Mutations in a nanobody against bacterial topoisomerase II

An arginine, long and positively charged, marked a loop at this site on bacterial topoisomerase II, near a β-strand carrying isoleucine, valine and leucine. The binder was a 121-residue nanobody. All structures and outcomes came from computer prediction, and none was measured in an assay.

Target sequence: MARVVLDISLPADRLQALYRGQANRIQVLSRDGRQVNLPAHHLRPFVTHSGIQGCFELEFDDSGRLLALRRLA

Starting nanobody: QVQLQESGGGVVGPGGSLRLACAFSGRTDSLDKMAWFRQTPGEERDFVAAIRWIGGSTSYGDFVEGRFTITRDNAKNTVNLQMNFLKPEDTADYYCAAQVYSPRNLFTIYWGQGTQVTVSS

Computed backbone of the complex, before any changes:
């Protein structure tokens, strides 16, 4: 079981591809330098009028499957 | 096509200083952040420093302990890493990375080829 922390800041004008269903994944560097490739739909619950800004913890099982995504801040 | 070119690596004695540079060859309005990582053979990459392109906020790996400073030069599309008080433990290949807005993936990460820093007594 592995956990990584992501800092994400996407202004609302950068989210149109997500709204139009054109963006499938997000590739983000975690705080500890891991490259995380995540289906973009996991971030939809965190979209606000200002876009997506936050600190997120991801938890993966031993096969690399995402078990949980939590907003830390 | 996005390309990253590192420079400034070399050999220095303990306590010395080096300044690394990384030039970004892409549209700057699509650039979210740039970062430095380091790696020794047989180990995973360690996070060194990152800077957000807009706003300029920075973050550092714990081992940096105030010795390194990441900055950017908007006129040259370059990020720099000023490395002071270098220790033998800082010997590694240093890699530049860029996190770039991409409509298909929201972000895409590009990596440079690396520049060697050697701190020897």

Numbering runs sequentially along each chain and follows no antibody scheme. In the starting model, the backbone of binder D29 hydrogen-bonded to that arginine, target R14. CDR3 lay against the target strand through I26–L29, and framework residues F37, F47 and W111 covered target L29, D32 and G33. Each trial was compared with the best design up to that point, called the current lead. All mutations were in the binder.

1. R104Q replaced a CDR3 arginine that shared a backbone-to-backbone hydrogen bond with target N24. Predicted affinity held steady, and the starting design remained the current lead. Glutamine made the same bond, which needs no particular side chain.

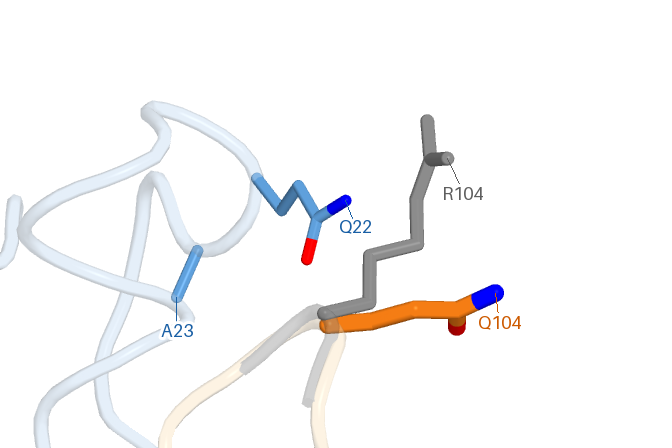
R104Q near target Q22 and A23, with the old side chain in gray, the new one in orange and target residues in blue. In every panel, a dashed line is a polar contact in that particular model; the text follows the consensus of the predictions, so the two can differ.

2. Y101F removed the hydroxyl from a CDR3 tyrosine that rested against target R14. There was no clear change in predicted affinity, and the mutation was not kept. Phenylalanine packed against target L10, P11 and R14, suggesting that the ring could serve without its hydroxyl.

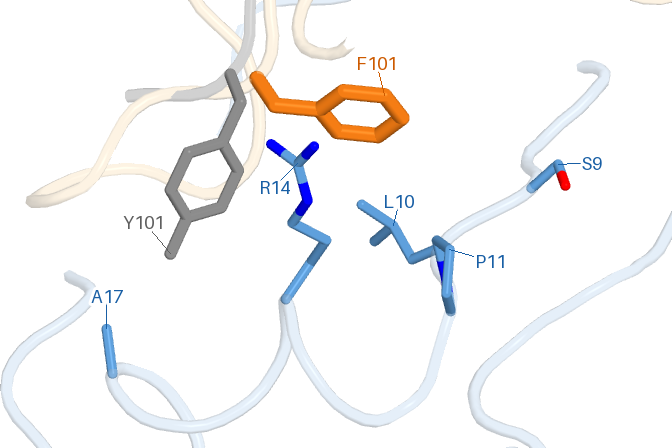
Y101F with target S9, L10, P11, R14 and A17.

3. R104K kept the positive charge at the position whose backbone bonded to target N24. Predicted affinity stayed level, so the current lead stood. Lysine only grazed target Q22 and A23 and lacked the backbone bond, while binder Y101 picked up target P11. The bond may have been dispensable, or its loss offset.

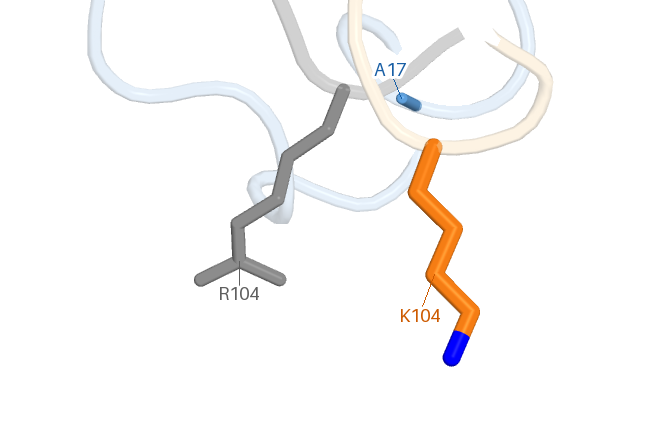
R104K near target A17, with the old binder superimposed on the new pose.

4. R104S put a short polar side chain in place of the same arginine, backbone partner of target N24. This left predicted affinity essentially unchanged and was set aside. Serine lightly brushed target Q22–R25, so neither length nor charge seemed necessary here.

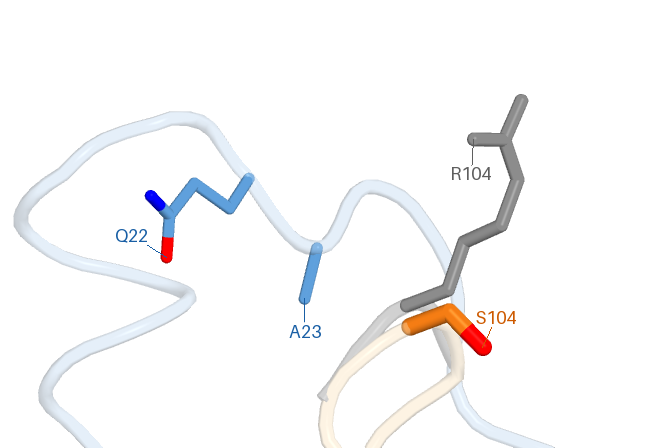
R104S beside target Q22 and A23.

5. L106E introduced an acid at a CDR3 leucine that packed against target A23 and I26. Predicted affinity fell, and the mutation was discarded. The complex could not be modelled with confidence, leaving the new contacts unknown. A plausible cause was the cost of stripping water from a carboxylate to set it against nonpolar side chains.

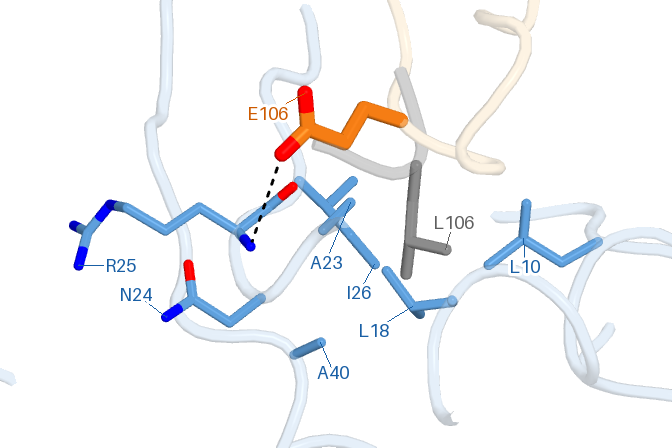
L106E with target L10, L18, A23, N24, R25, I26 and A40.

6. R52Q neutralized a CDR2 arginine in slight contact with target S9. Predicted affinity neither rose nor fell appreciably, and the current lead was retained. Glutamine found no consistent partner. Binder Y101 gained packing with target P11, and binder N105 with target R25, without evident benefit.

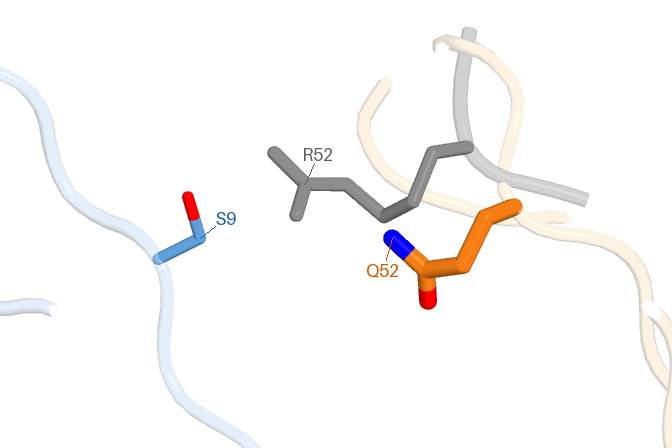
R52Q near target S9.

7. R104G removed the side chain altogether from the residue bonded through its backbone to target N24. Predicted affinity was again about the same, and glycine was not adopted. It made only glancing contact with target A17 and Q22–R25, further evidence that this side chain contributed little.

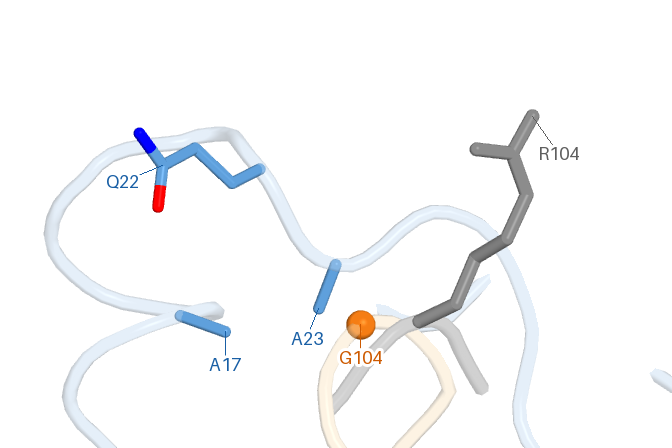
R104G with target A17, Q22 and A23.

8. D32N exchanged an acid for an amide in CDR1, where the aspartate just reached target S9. With predicted affinity unmoved, the current lead stayed in place. Asparagine made the same faint contact, which apparently did not depend on charge.

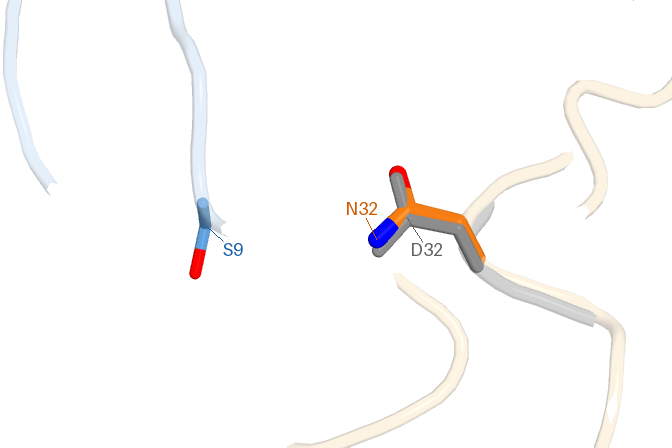
Binder D32N near target S9.

9. R52T shortened the CDR2 arginine that skimmed target S9. No real shift in predicted affinity followed, and the mutation was dropped. Threonine, like glutamine, had no lasting contact with the target, implying that the arginine added little in this design.

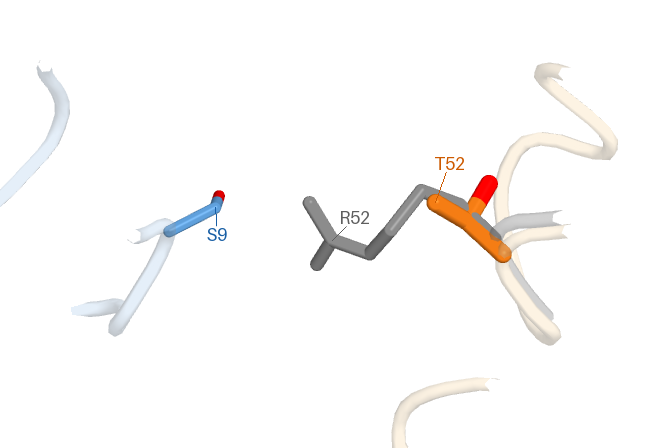
R52T near target S9.

10. T108K placed a long, charged side chain at a CDR3 threonine that lightly touched target Q27. Predicted affinity rose, and this variant became the current lead. Lysine touched Q27 just as lightly, while binder Y101 gained packing against target P11. That packing had also appeared in trials with no gain, so the contacts did not explain the rise.

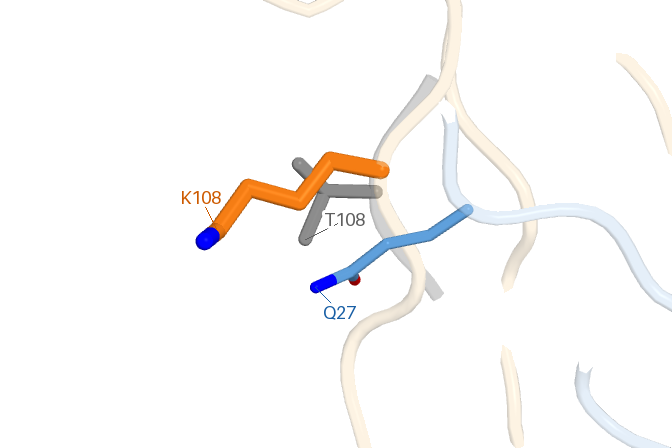
T108K beside target Q27.

11. N105K, made on the T108K design, changed a CDR3 asparagine that ran loosely along target N24–Q27. It lowered predicted affinity and was not carried forward. Lysine still grazed target R25–Q27 but no longer N24. A positive charge near target R25 may have been unfavorable, although the contacts showed no direct repulsion.

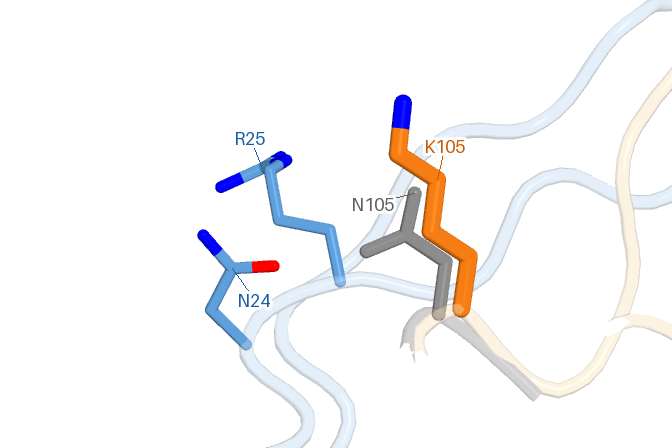
N105K with target N24 and R25.

12. G55D added an acidic side chain to a CDR2 glycine with no regular target contact. A rise in predicted affinity made the T108K/G55D design the current lead. The aspartate also stayed clear of the target, but contacts shifted elsewhere. Binder S30 hydrogen-bonded to target R14, and binder R52 packed against target D7. Less favorably, binder R27 approached the like charge of target R14, and binder F107 lost its packing with target I26. The benefit was probably indirect, perhaps through the shape of CDR2.

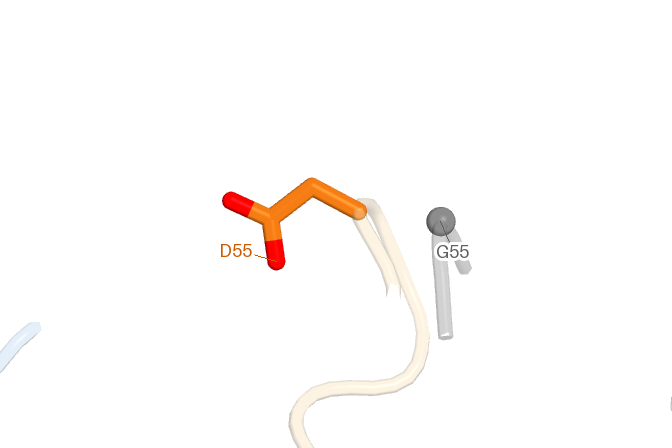
G55D, with no target residue close enough to be drawn.

13. S30G removed the CDR1 serine side chain at a position now hydrogen-bonded to target R14. Predicted affinity was little affected, and serine was retained. Glycine kept only a marginal contact with R14, so that bond was unlikely to account for the preceding gain.

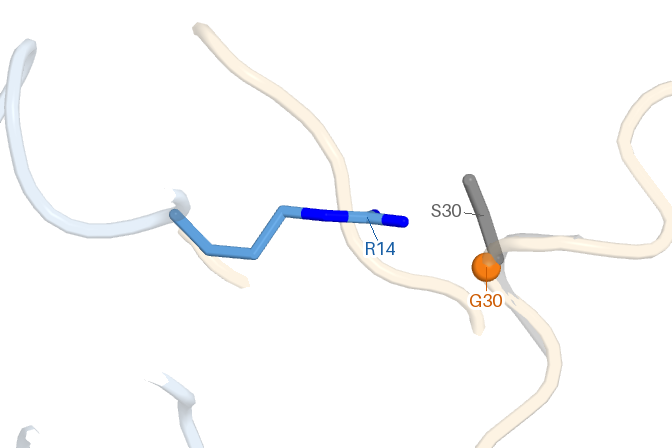
Binder S30G near target R14.

14. R104S was tried again on the T108K/G55D design, where the arginine merely brushed target A17 and Q22–N24. Predicted affinity remained flat, and the current lead did not change. Serine made similarly light contact with target A17, Q22 and A23, consistent with a tolerant position.

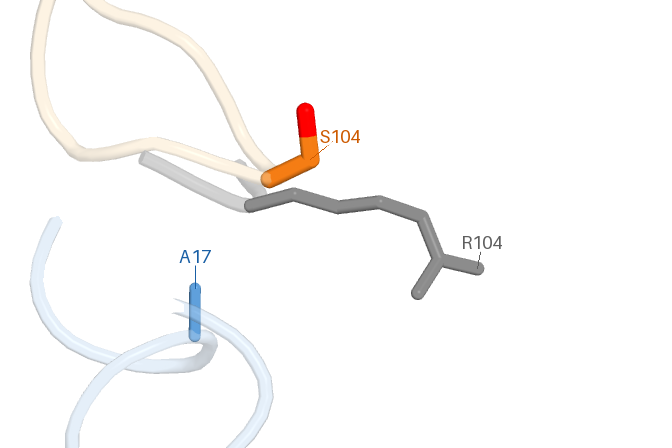
R104S near target A17.

15. S59G replaced a CDR2 serine that hydrogen-bonded to the backbone of target R31. Predicted affinity fell, so the serine stayed. Glycine had no stable contact with the target. Loss of the bond was the likely reason, though added backbone flexibility could have contributed.

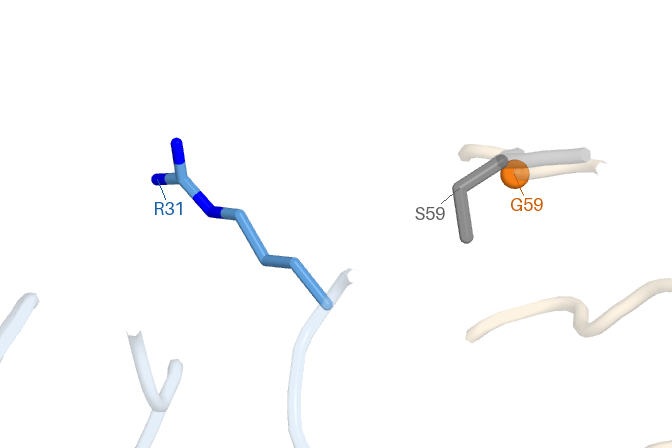
S59G beside target R31.

16. S102I introduced a branched, nonpolar side chain at a CDR3 serine with no persistent target contact. Predicted affinity rose sharply, and the mutation joined T108K and G55D in the current lead. Isoleucine did not engage the target either, but its neighbors did: binder Y101 hydrogen-bonded to the backbone of target R14, binder R104 regained its backbone bond with target N24, and binder N105 bonded to the backbone of target R25. Binder R27 no longer crowded the like charge of target R14. The bonds from binder S30 to target R14 and from binder Y101 to the backbone of target S9 were lost. Isoleucine restricts backbone motion and may have held CDR3 in a better-fitting shape.

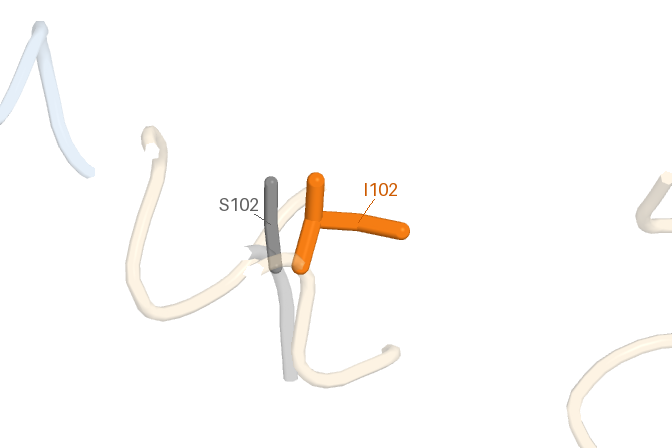
S102I, with no target residue within drawing range.

17. P103M replaced the adjacent CDR3 proline, which made only slight contact with target A17. Predicted affinity fell steeply, and the proline was kept. No reliable binding pose emerged. Because proline's ring constrains the backbone, it probably mattered more for the loop's shape than for contact, though a poor fit of methionine was also possible.

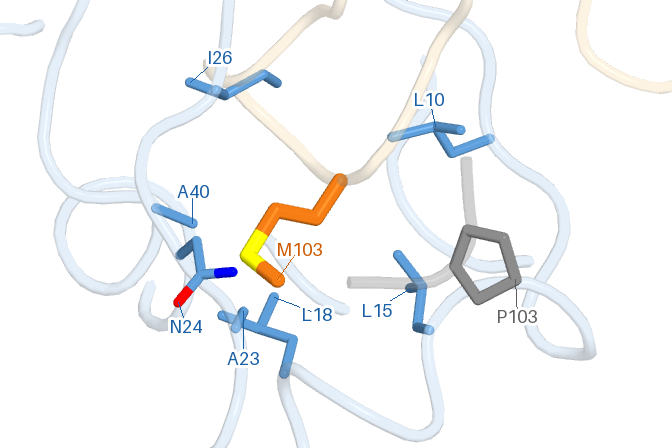
P103M, superimposed on the earlier design's pose, with target L10, L15, L18, A23, N24, I26 and A40.

18. Y101D substituted an acid for the tyrosine that packed against target L10 and R14 and hydrogen-bonded to the R14 backbone. The result was a large fall in predicted affinity, and the current lead stood. Aspartate still touched both residues and formed a salt bridge with R14. However, binder D29, R104 and N105 lost their hydrogen bonds to target R14, N24 and R25, respectively. The charge pair apparently could not replace a broad ring that covered nonpolar surface and may have supported the surrounding loops.

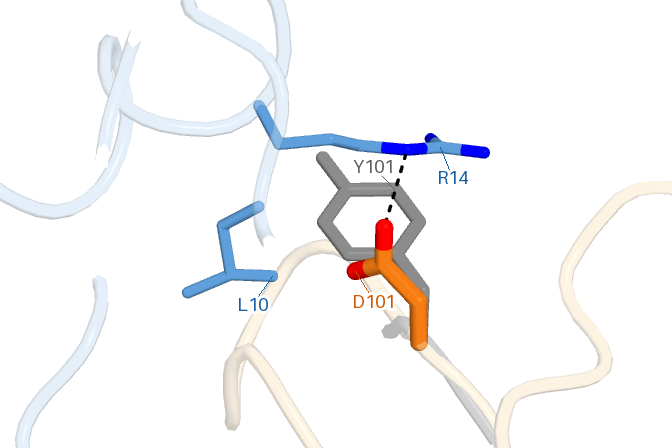
Y101D with target L10 and R14.

19. Y101F revisited that tyrosine, with its packing against target L10 and R14 and its bond to the R14 backbone. Predicted affinity showed no clear change, and tyrosine was retained. Phenylalanine preserved the packing without the bond. Set beside the aspartate result, this pointed to the ring as the important feature.

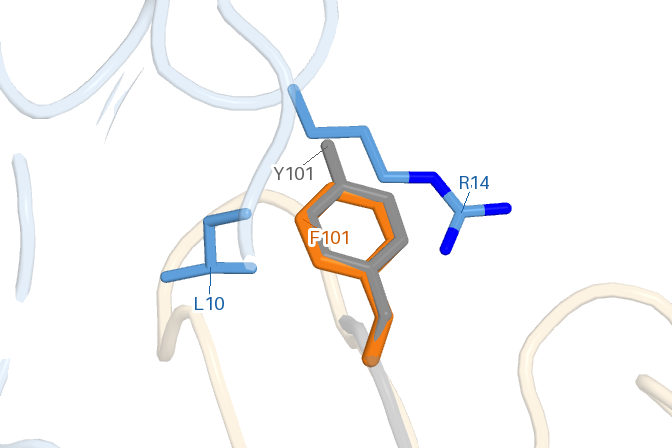
Y101F with target L10 and R14.

The best design overall carried G55D, S102I and T108K. Its predicted affinity was far above that of the starting nanobody, and its interface was modelled with confidence.

Final nanobody: QVQLQESGGGVVGPGGSLRLACAFSGRTDSLDKMAWFRQTPGEERDFVAAIRWIDGSTSYGDFVEGRFTITRDNAKNTVNLQMNFLKPEDTADYYCAAQVYIPRNLFKIYWGQGTQVTVSS

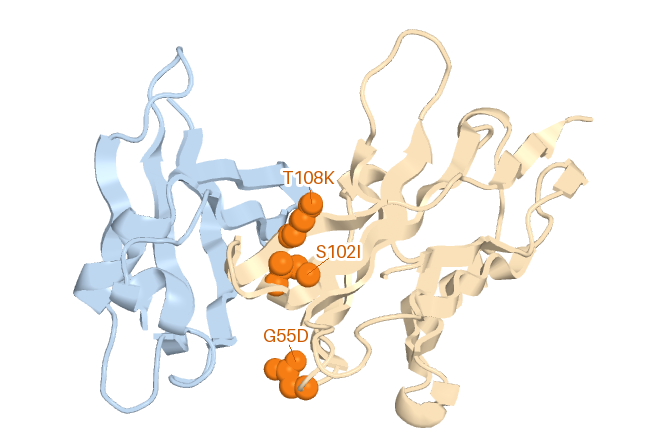
The final complex, with the target in pale blue, the binder in pale orange and the side chains that differ from the start as orange spheres.

The predictions favored a binder that covered the target's nonpolar surface and hydrogen-bonded to its backbone. In the final model, binder L106 packed against target L10, L15 and I26, and an aromatic ring at binder position 101, tyrosine or phenylalanine, covered target L10 and R14. Binder F107 and I109 lay along the target strand, bonding through their backbones to Q27, while binder K33, F37, F47, Q99 and W111 contacted target V28, L29, D32, G33 and Q35. These last seven binder positions were never mutated, so their importance was inferred from contacts alone. Small polar side chains suited binder positions 59 and 105, which bonded to the backbone of target R31 and R25.

The predictions also favored I102, P103, D55 and K108, which had little or no target contact and may have acted through loop shape. Binder position 104 tolerated every replacement tried, as did 30, 32 and 52, although all were tested before S102I. The changes to avoid, by predicted affinity, were an acid at 101 or 106, methionine for P103, lysine at 105 and glycine at 59.